# Nanobody substitutions against an integron gene cassette protein

The target was a bacterial integron gene cassette protein.

Target sequence: MARIVGNIGVKNIRFTKDKIYFELKDGREIGAPLDWFPRLKNASPEERENYYLTANGTGVHWESLDEDISIKYLLREQFCLLDATTERLKA

Starting nanobody, numbered sequentially along the chain: QVQLVESGGGLVQAGGSLRLSCGASGTLDNLLLIGWYRQASGKQRELVASINDKGSTYYADSVKGRFTISRDNAKNTVYLQMNSLKPEDTAVYYCKARLDVNGDQVAYWGQGTQVTVSS

Predicted starting complex, target first:
């Protein structure tokens, strides 16, 4: 991505059965499949809550899982997934 | 700069208790996470318990129900209450703090305190 617009710092993180969602400070919400993150998919609620923000709020680190997620990376993947998700939603 | 100093280790009989303390010689105002790791002889260092900046606690399965982590912000100190100790808990225990320093996460480690649990 040549440029990211808006405040992409993480405000909140939530889990569903098969996805993780990041609420951003600029009001966007970004989802990703938990299948991309097996350590988070198989983690207990306590492990999923054992995180802190990195990179001025644009990254997340889970200490007990040694897992890192970058919002900038997810925004890049979201463009690819948006096309695939739109196909599934239309089906 | 932050220096972490552990204390409270020692020799204890199985079934006994110890309380470890980790005192910080600097501010922890930008604390992201603080906790306890341990390293048994010949093994890799492992996370035992932690508290993040939202107050959420984590415990390794091997210590759940026996160990309690707590923080005293007024004293700049983190504690690990260890009850029902087992020989498998024998290790050097390290305090670790992660701080946000101008957008970078910086880790500080203590020097470690030995805990030996005799059978």

All structures here, and every gain, loss or tie in binding, were computational estimates rather than measurements.

## CDR3

The first candidate was N102D, at a CDR3 asparagine that only grazed target N56. Following this substitution, the binder was predicted to bind about as tightly as before. D102 had no lasting contact with the target, so the position probably contributed little. The starting sequence remained the working design.

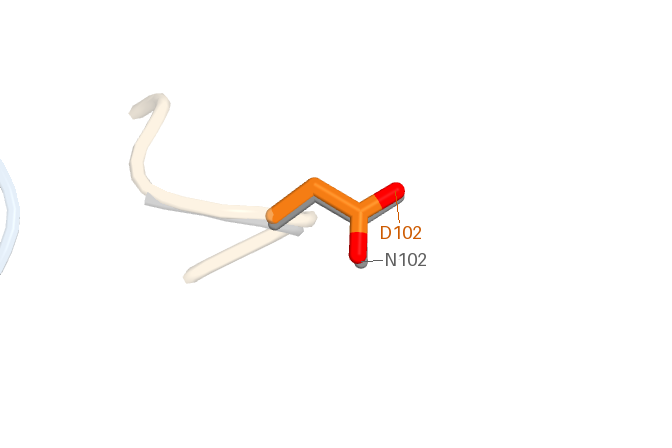
N102D, with the old side chain gray and the new one orange; target residues, blue in the close-ups, are too distant to appear here. The close-ups each come from a single predicted structure, whose polar contacts are dashed; the discussion ignores those that don't recur across predictions.

R98H replaced a CDR3 arginine that lay against target Y52 and hydrogen-bonded to it. When introduced, it improved predicted binding and entered the working design. H98 kept both interactions and added a hydrogen bond to target E63. The compact ring may have suited the space between these two residues better than a long, flexible chain.

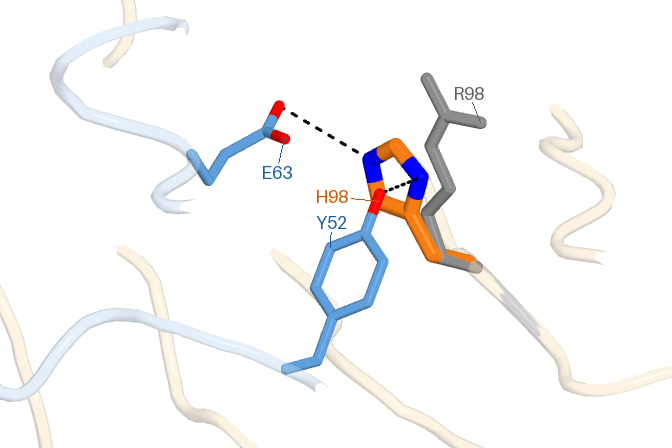
R98H with target Y52 and E63.

## CDR2 and the target's 47–51 stretch

N52I changed a CDR2 asparagine that hydrogen-bonded to the backbone of target E49 and Y51. The variant was predicted to be far less able to bind and was dropped. It had no reliable modelled placement on the target. Isoleucine's side chain cannot form hydrogen bonds, which probably cost the loop an anchor.

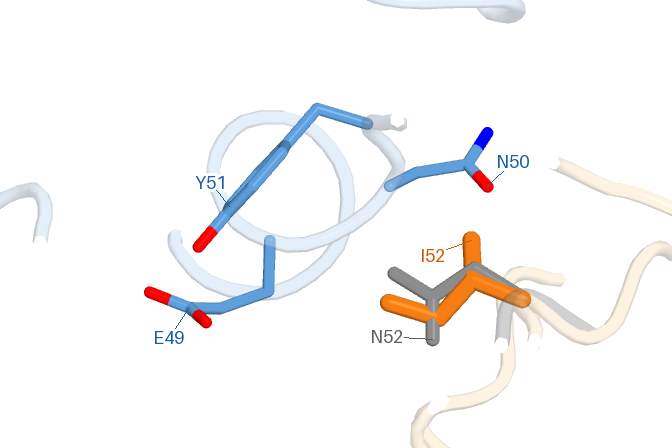
N52I laid onto the earlier design's pose, with target E49, N50 and Y51.

Y58F removed the hydroxyl from a CDR2 tyrosine resting against target E47, N50 and S64. This candidate was predicted to be on par with the working design, which kept its tyrosine. F58 touched the same residues, suggesting that the ring mattered more than the hydroxyl.

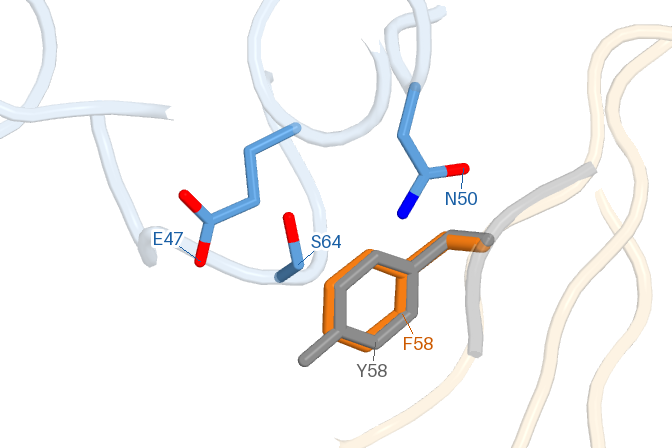
Y58F with target E47, N50 and S64.

N52Q lengthened by one carbon the side chain bonded to the backbone of target E49 and Y51. Following this substitution, the binder was expected to bind far less tightly, and N52 stayed. Again no dependable pose emerged. Since glutamine retains the amide, the site seemed to need asparagine's exact reach as well as its polarity.

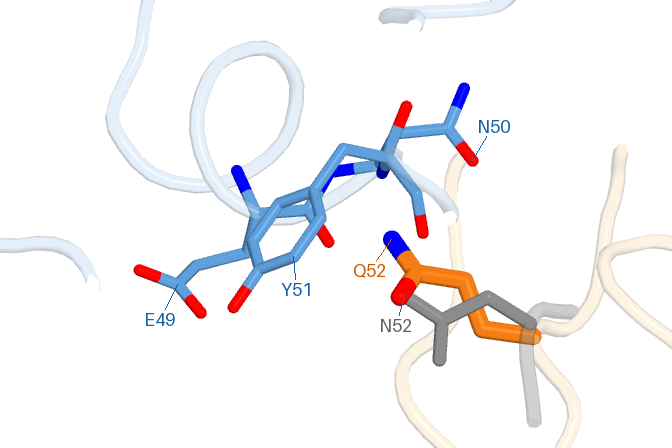
N52Q laid onto the earlier design's pose, with target E49, N50 and Y51.

## CDR3 beside the target strand

Q105A shortened a CDR3 glutamine that leaned on target T54. It improved computed binding and joined R98H in the working design. A105 lay against target Y52 instead. A methyl group may have let the loop settle against that aromatic ring without having to accommodate a polar amide.

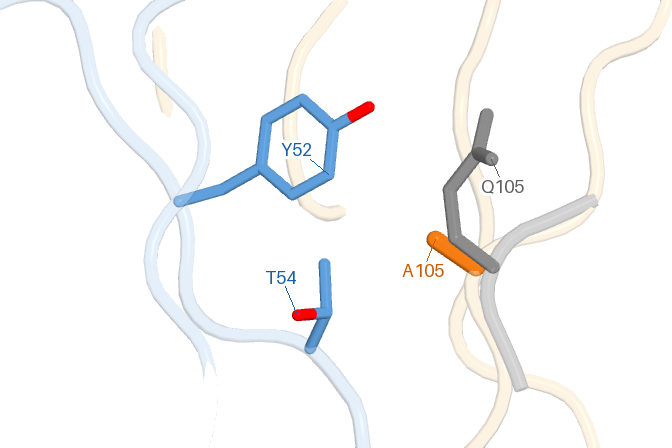
Q105A with target Y52 and T54.

## CDR2 around target N50 and Y51

Y58M put a flexible chain in place of the binder ring that covered target E47, N50 and S64. The variant was predicted to be less able to bind and was set aside. M58 reached the same residues, while binder S56 gained a backbone hydrogen bond to target N50 and binder L47 lost touch with target E63. Given the phenylalanine result, a flat, rigid ring probably fitted this surface best.

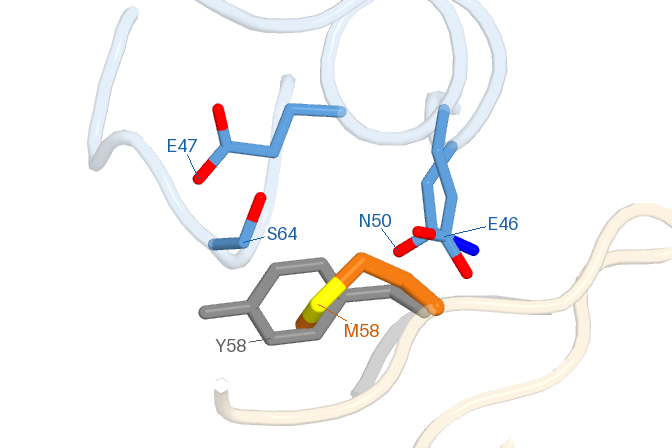
Y58M with target E46, E47, N50 and S64.

S50I replaced a CDR2 serine that hydrogen-bonded to target N50. The prediction was a far poorer binder than the working design, so it was not kept. I50 pressed against target N50 and E63 without that bond. Binder S56 gained a backbone hydrogen bond to target N50 but left target E49, and binder L47 left target E63. Nonpolar bulk was apparently no replacement for the hydroxyl in this polar spot.

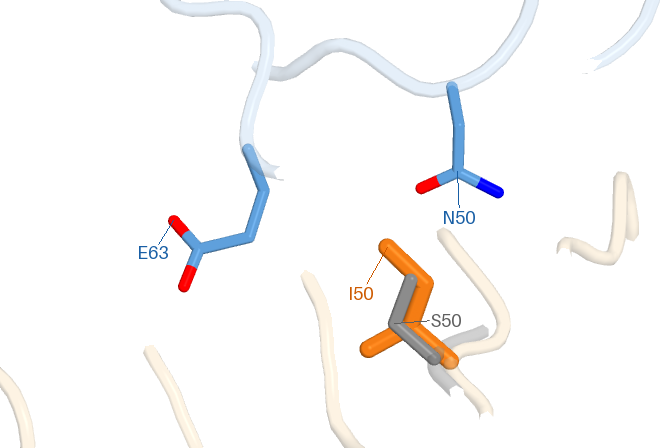
S50I with target N50 and E63.

S50D exchanged the same serine, the partner of target N50, for an acid. Following this substitution, the binder was predicted to bind far less tightly, and S50 stayed. The complex could not be modelled with confidence. Aspartate may have both disrupted the serine's bond and brought negative charge too close to target E63.

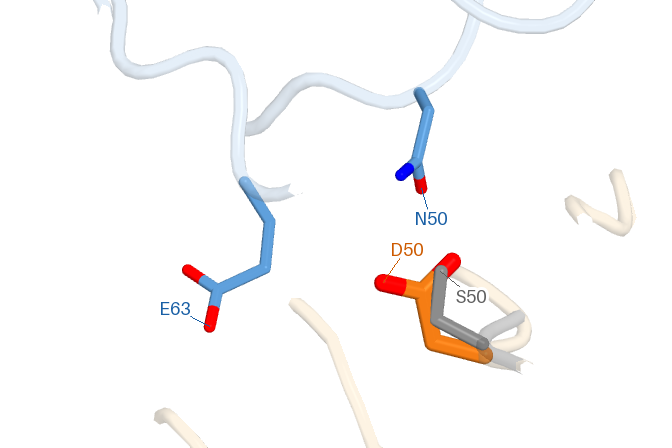
S50D laid onto the earlier design's pose, with target N50 and E63.

D53F changed a CDR2 aspartate that had no persistent target contact. When introduced, it improved predicted binding and was carried forward. F53 lay against target Y51 and Y52, and binder K54 gained a salt bridge to target E49. Binder S56 lost contact with target E49, and binder H98 with target E63. The new aromatic packing probably outweighed those losses, and removing an acid near a glutamate-rich surface may also have helped.

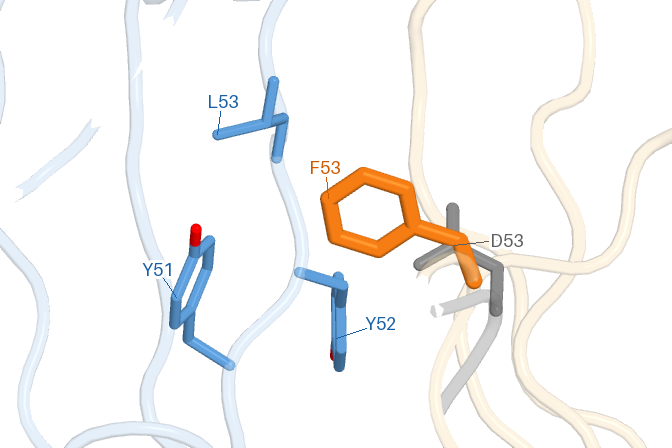
D53F with target Y51, Y52 and L53.

## The end of CDR2 and target E46

Y59R altered a binder residue whose backbone hydrogen-bonded to target E46. The variant was predicted to be about as able to bind, and the working design was unchanged. R59 only brushed target E46, so the added positive charge apparently found no firm partner, and the backbone bond seemed dispensable.

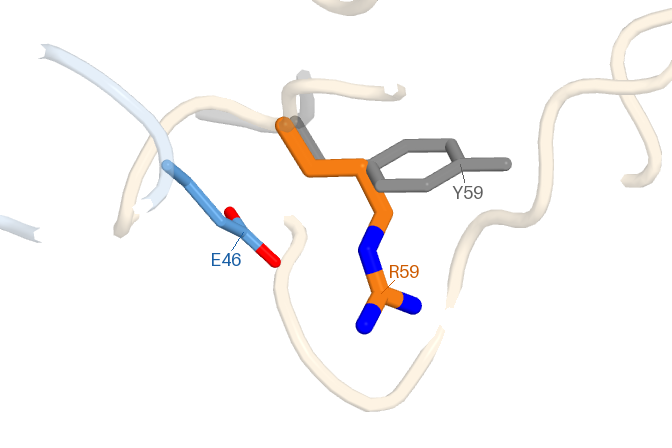
Y59R with target E46.

Y58F was tried again in the updated working design, where the tyrosine touched target E46 as well as E47, N50 and S64. It was predicted to be on par with that design and was not adopted. F58 preserved these contacts, again implying that the hydroxyl added little.

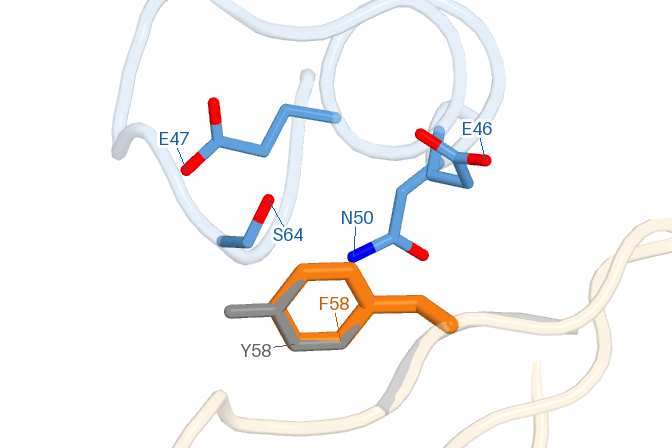
Y58F with target E46, E47, N50 and S64.

## CDR1 and neighbouring CDR2 positions

L33Y enlarged a CDR1 leucine that sat against target Y52 and E63. Following this substitution, the binder was expected to bind less tightly, so L33 was retained. Y33 kept both contacts and also touched and hydrogen-bonded to target N50. The added contacts did not explain the decline, though the ring may have crowded the site.

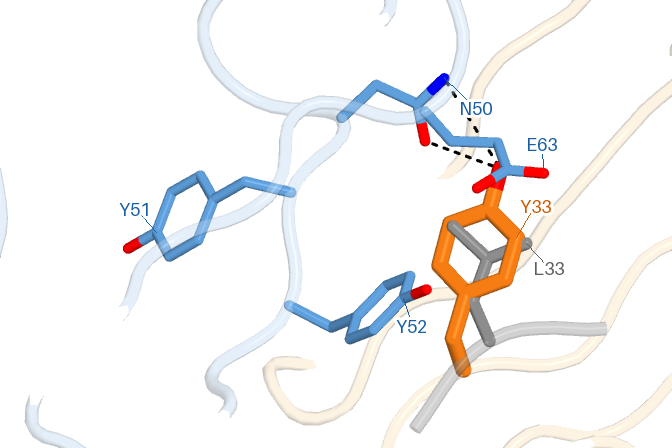
L33Y with target N50, Y51, Y52 and E63.

T57L replaced a CDR2 threonine in faint contact with target E46. It improved computed binding and became part of the working design. L57 had no stable target contact, and target E46 lost both its hydrogen bond to the backbone of binder Y59 and its salt bridge to binder K64. The contacts did not account for the gain.

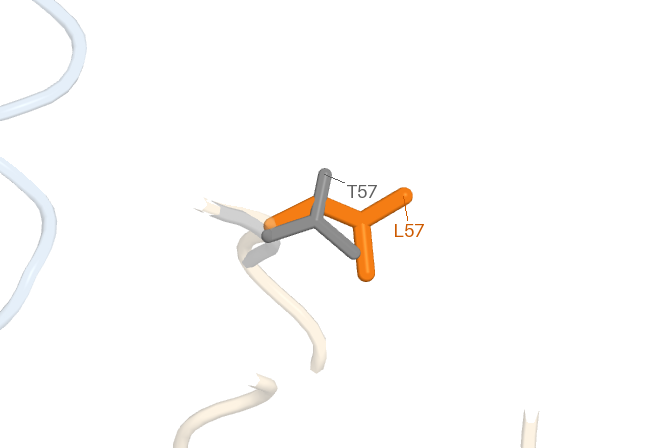
T57L, with no target residue near enough to be drawn.

S50G removed the binder side chain that hydrogen-bonded to target N50. The variant was predicted to be far less able to bind and was discarded. G50 made no lasting contact, although binder S56 now touched and hydrogen-bonded to target E49. With nonpolar, acidic and minimal replacements all faring badly, serine's small, neutral hydroxyl looked like the important feature.

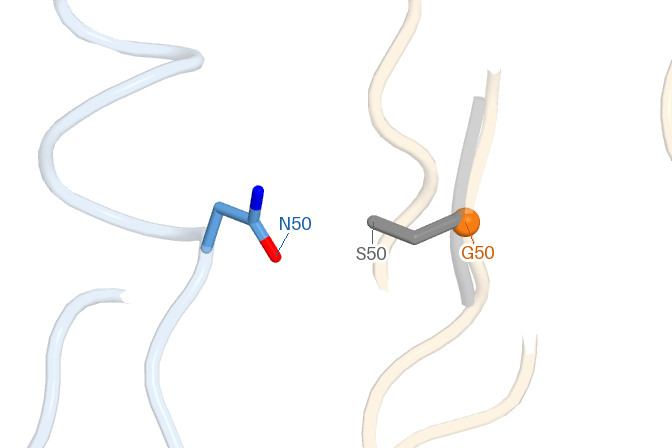
S50G with target N50.

L32A trimmed a CDR1 leucine resting on target Y52. This candidate was predicted to be on par with the working design, which kept L32. A32 still reached target Y52, although the salt bridge from binder K96 to target E63 was lost. A small nonpolar group seemed sufficient here.

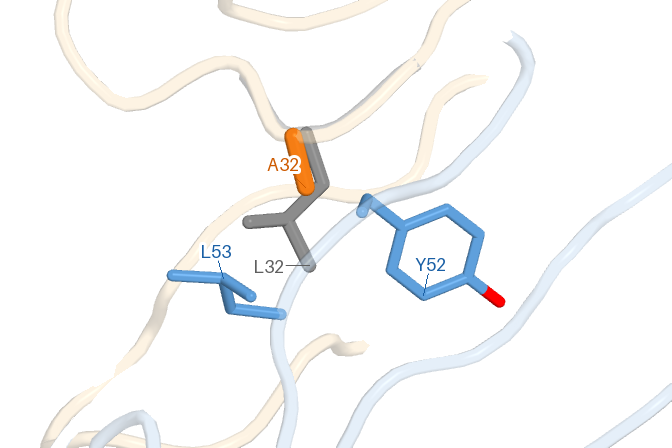
L32A with target Y52 and L53.

L32F put an aromatic ring at the same position beside target Y52. Following this substitution, the binder was predicted to bind less tightly, and the leucine stayed. F32 touched target L53 as well as Y52. Because alanine was tolerated, the likeliest reading was that the position had limited room and gained nothing from bulk.

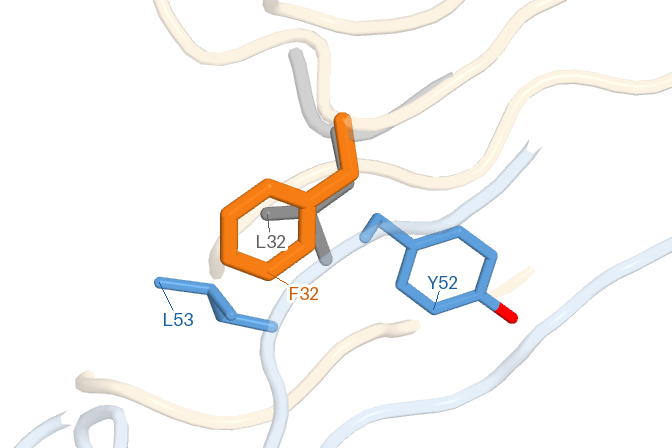
L32F with target Y52 and L53.

## The interface as a whole

The best design carried D53F, T57L, R98H and Q105A. It was predicted to bind far better than the starting nanobody, with a confidently modelled interface in which binder H98 again hydrogen-bonded to target E63.

Final sequence: QVQLVESGGGLVQAGGSLRLSCGASGTLDNLLLIGWYRQASGKQRELVASINFKGSLYYADSVKGRFTISRDNAKNTVYLQMNSLKPEDTAVYYCKAHLDVNGDAVAYWGQGTQVTVSS

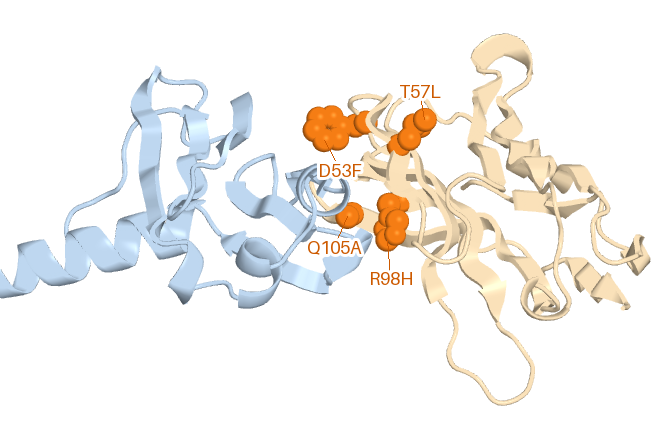
The final complex, with the target pale blue, the binder pale orange and the side chains that differ from the start shown as orange spheres.

The predictions favored a binder that surrounded target Y52 with well-sized side chains: leucine or alanine at 32, leucine at 33, histidine at 98 and alanine at 105. Phenylalanine at binder position 53 extended this cover to target Y51 and L53. Binder position 58 did best with an aromatic ring, tyrosine or phenylalanine, over target E46, E47, N50 and S64. Leucine was favored at 57 for no evident reason.

The most demanding positions were small and polar: binder S50, bonded to target N50, and binder N52, bonded to the backbone of target E49 and Y51. In the final model, binder Y37 and K96 also held target E63, binder K54 paired with target E49, and the backbone of binder G103 bonded to that of target A55 and N56, though none of these binder positions was varied.

The predictions argued against replacing binder S50 or N52, even with a close relative such as glutamine at 52. They also disfavored aromatic bulk at 32 or 33 and a flexible chain at 58, and showed no benefit from added charge at 59 or 102.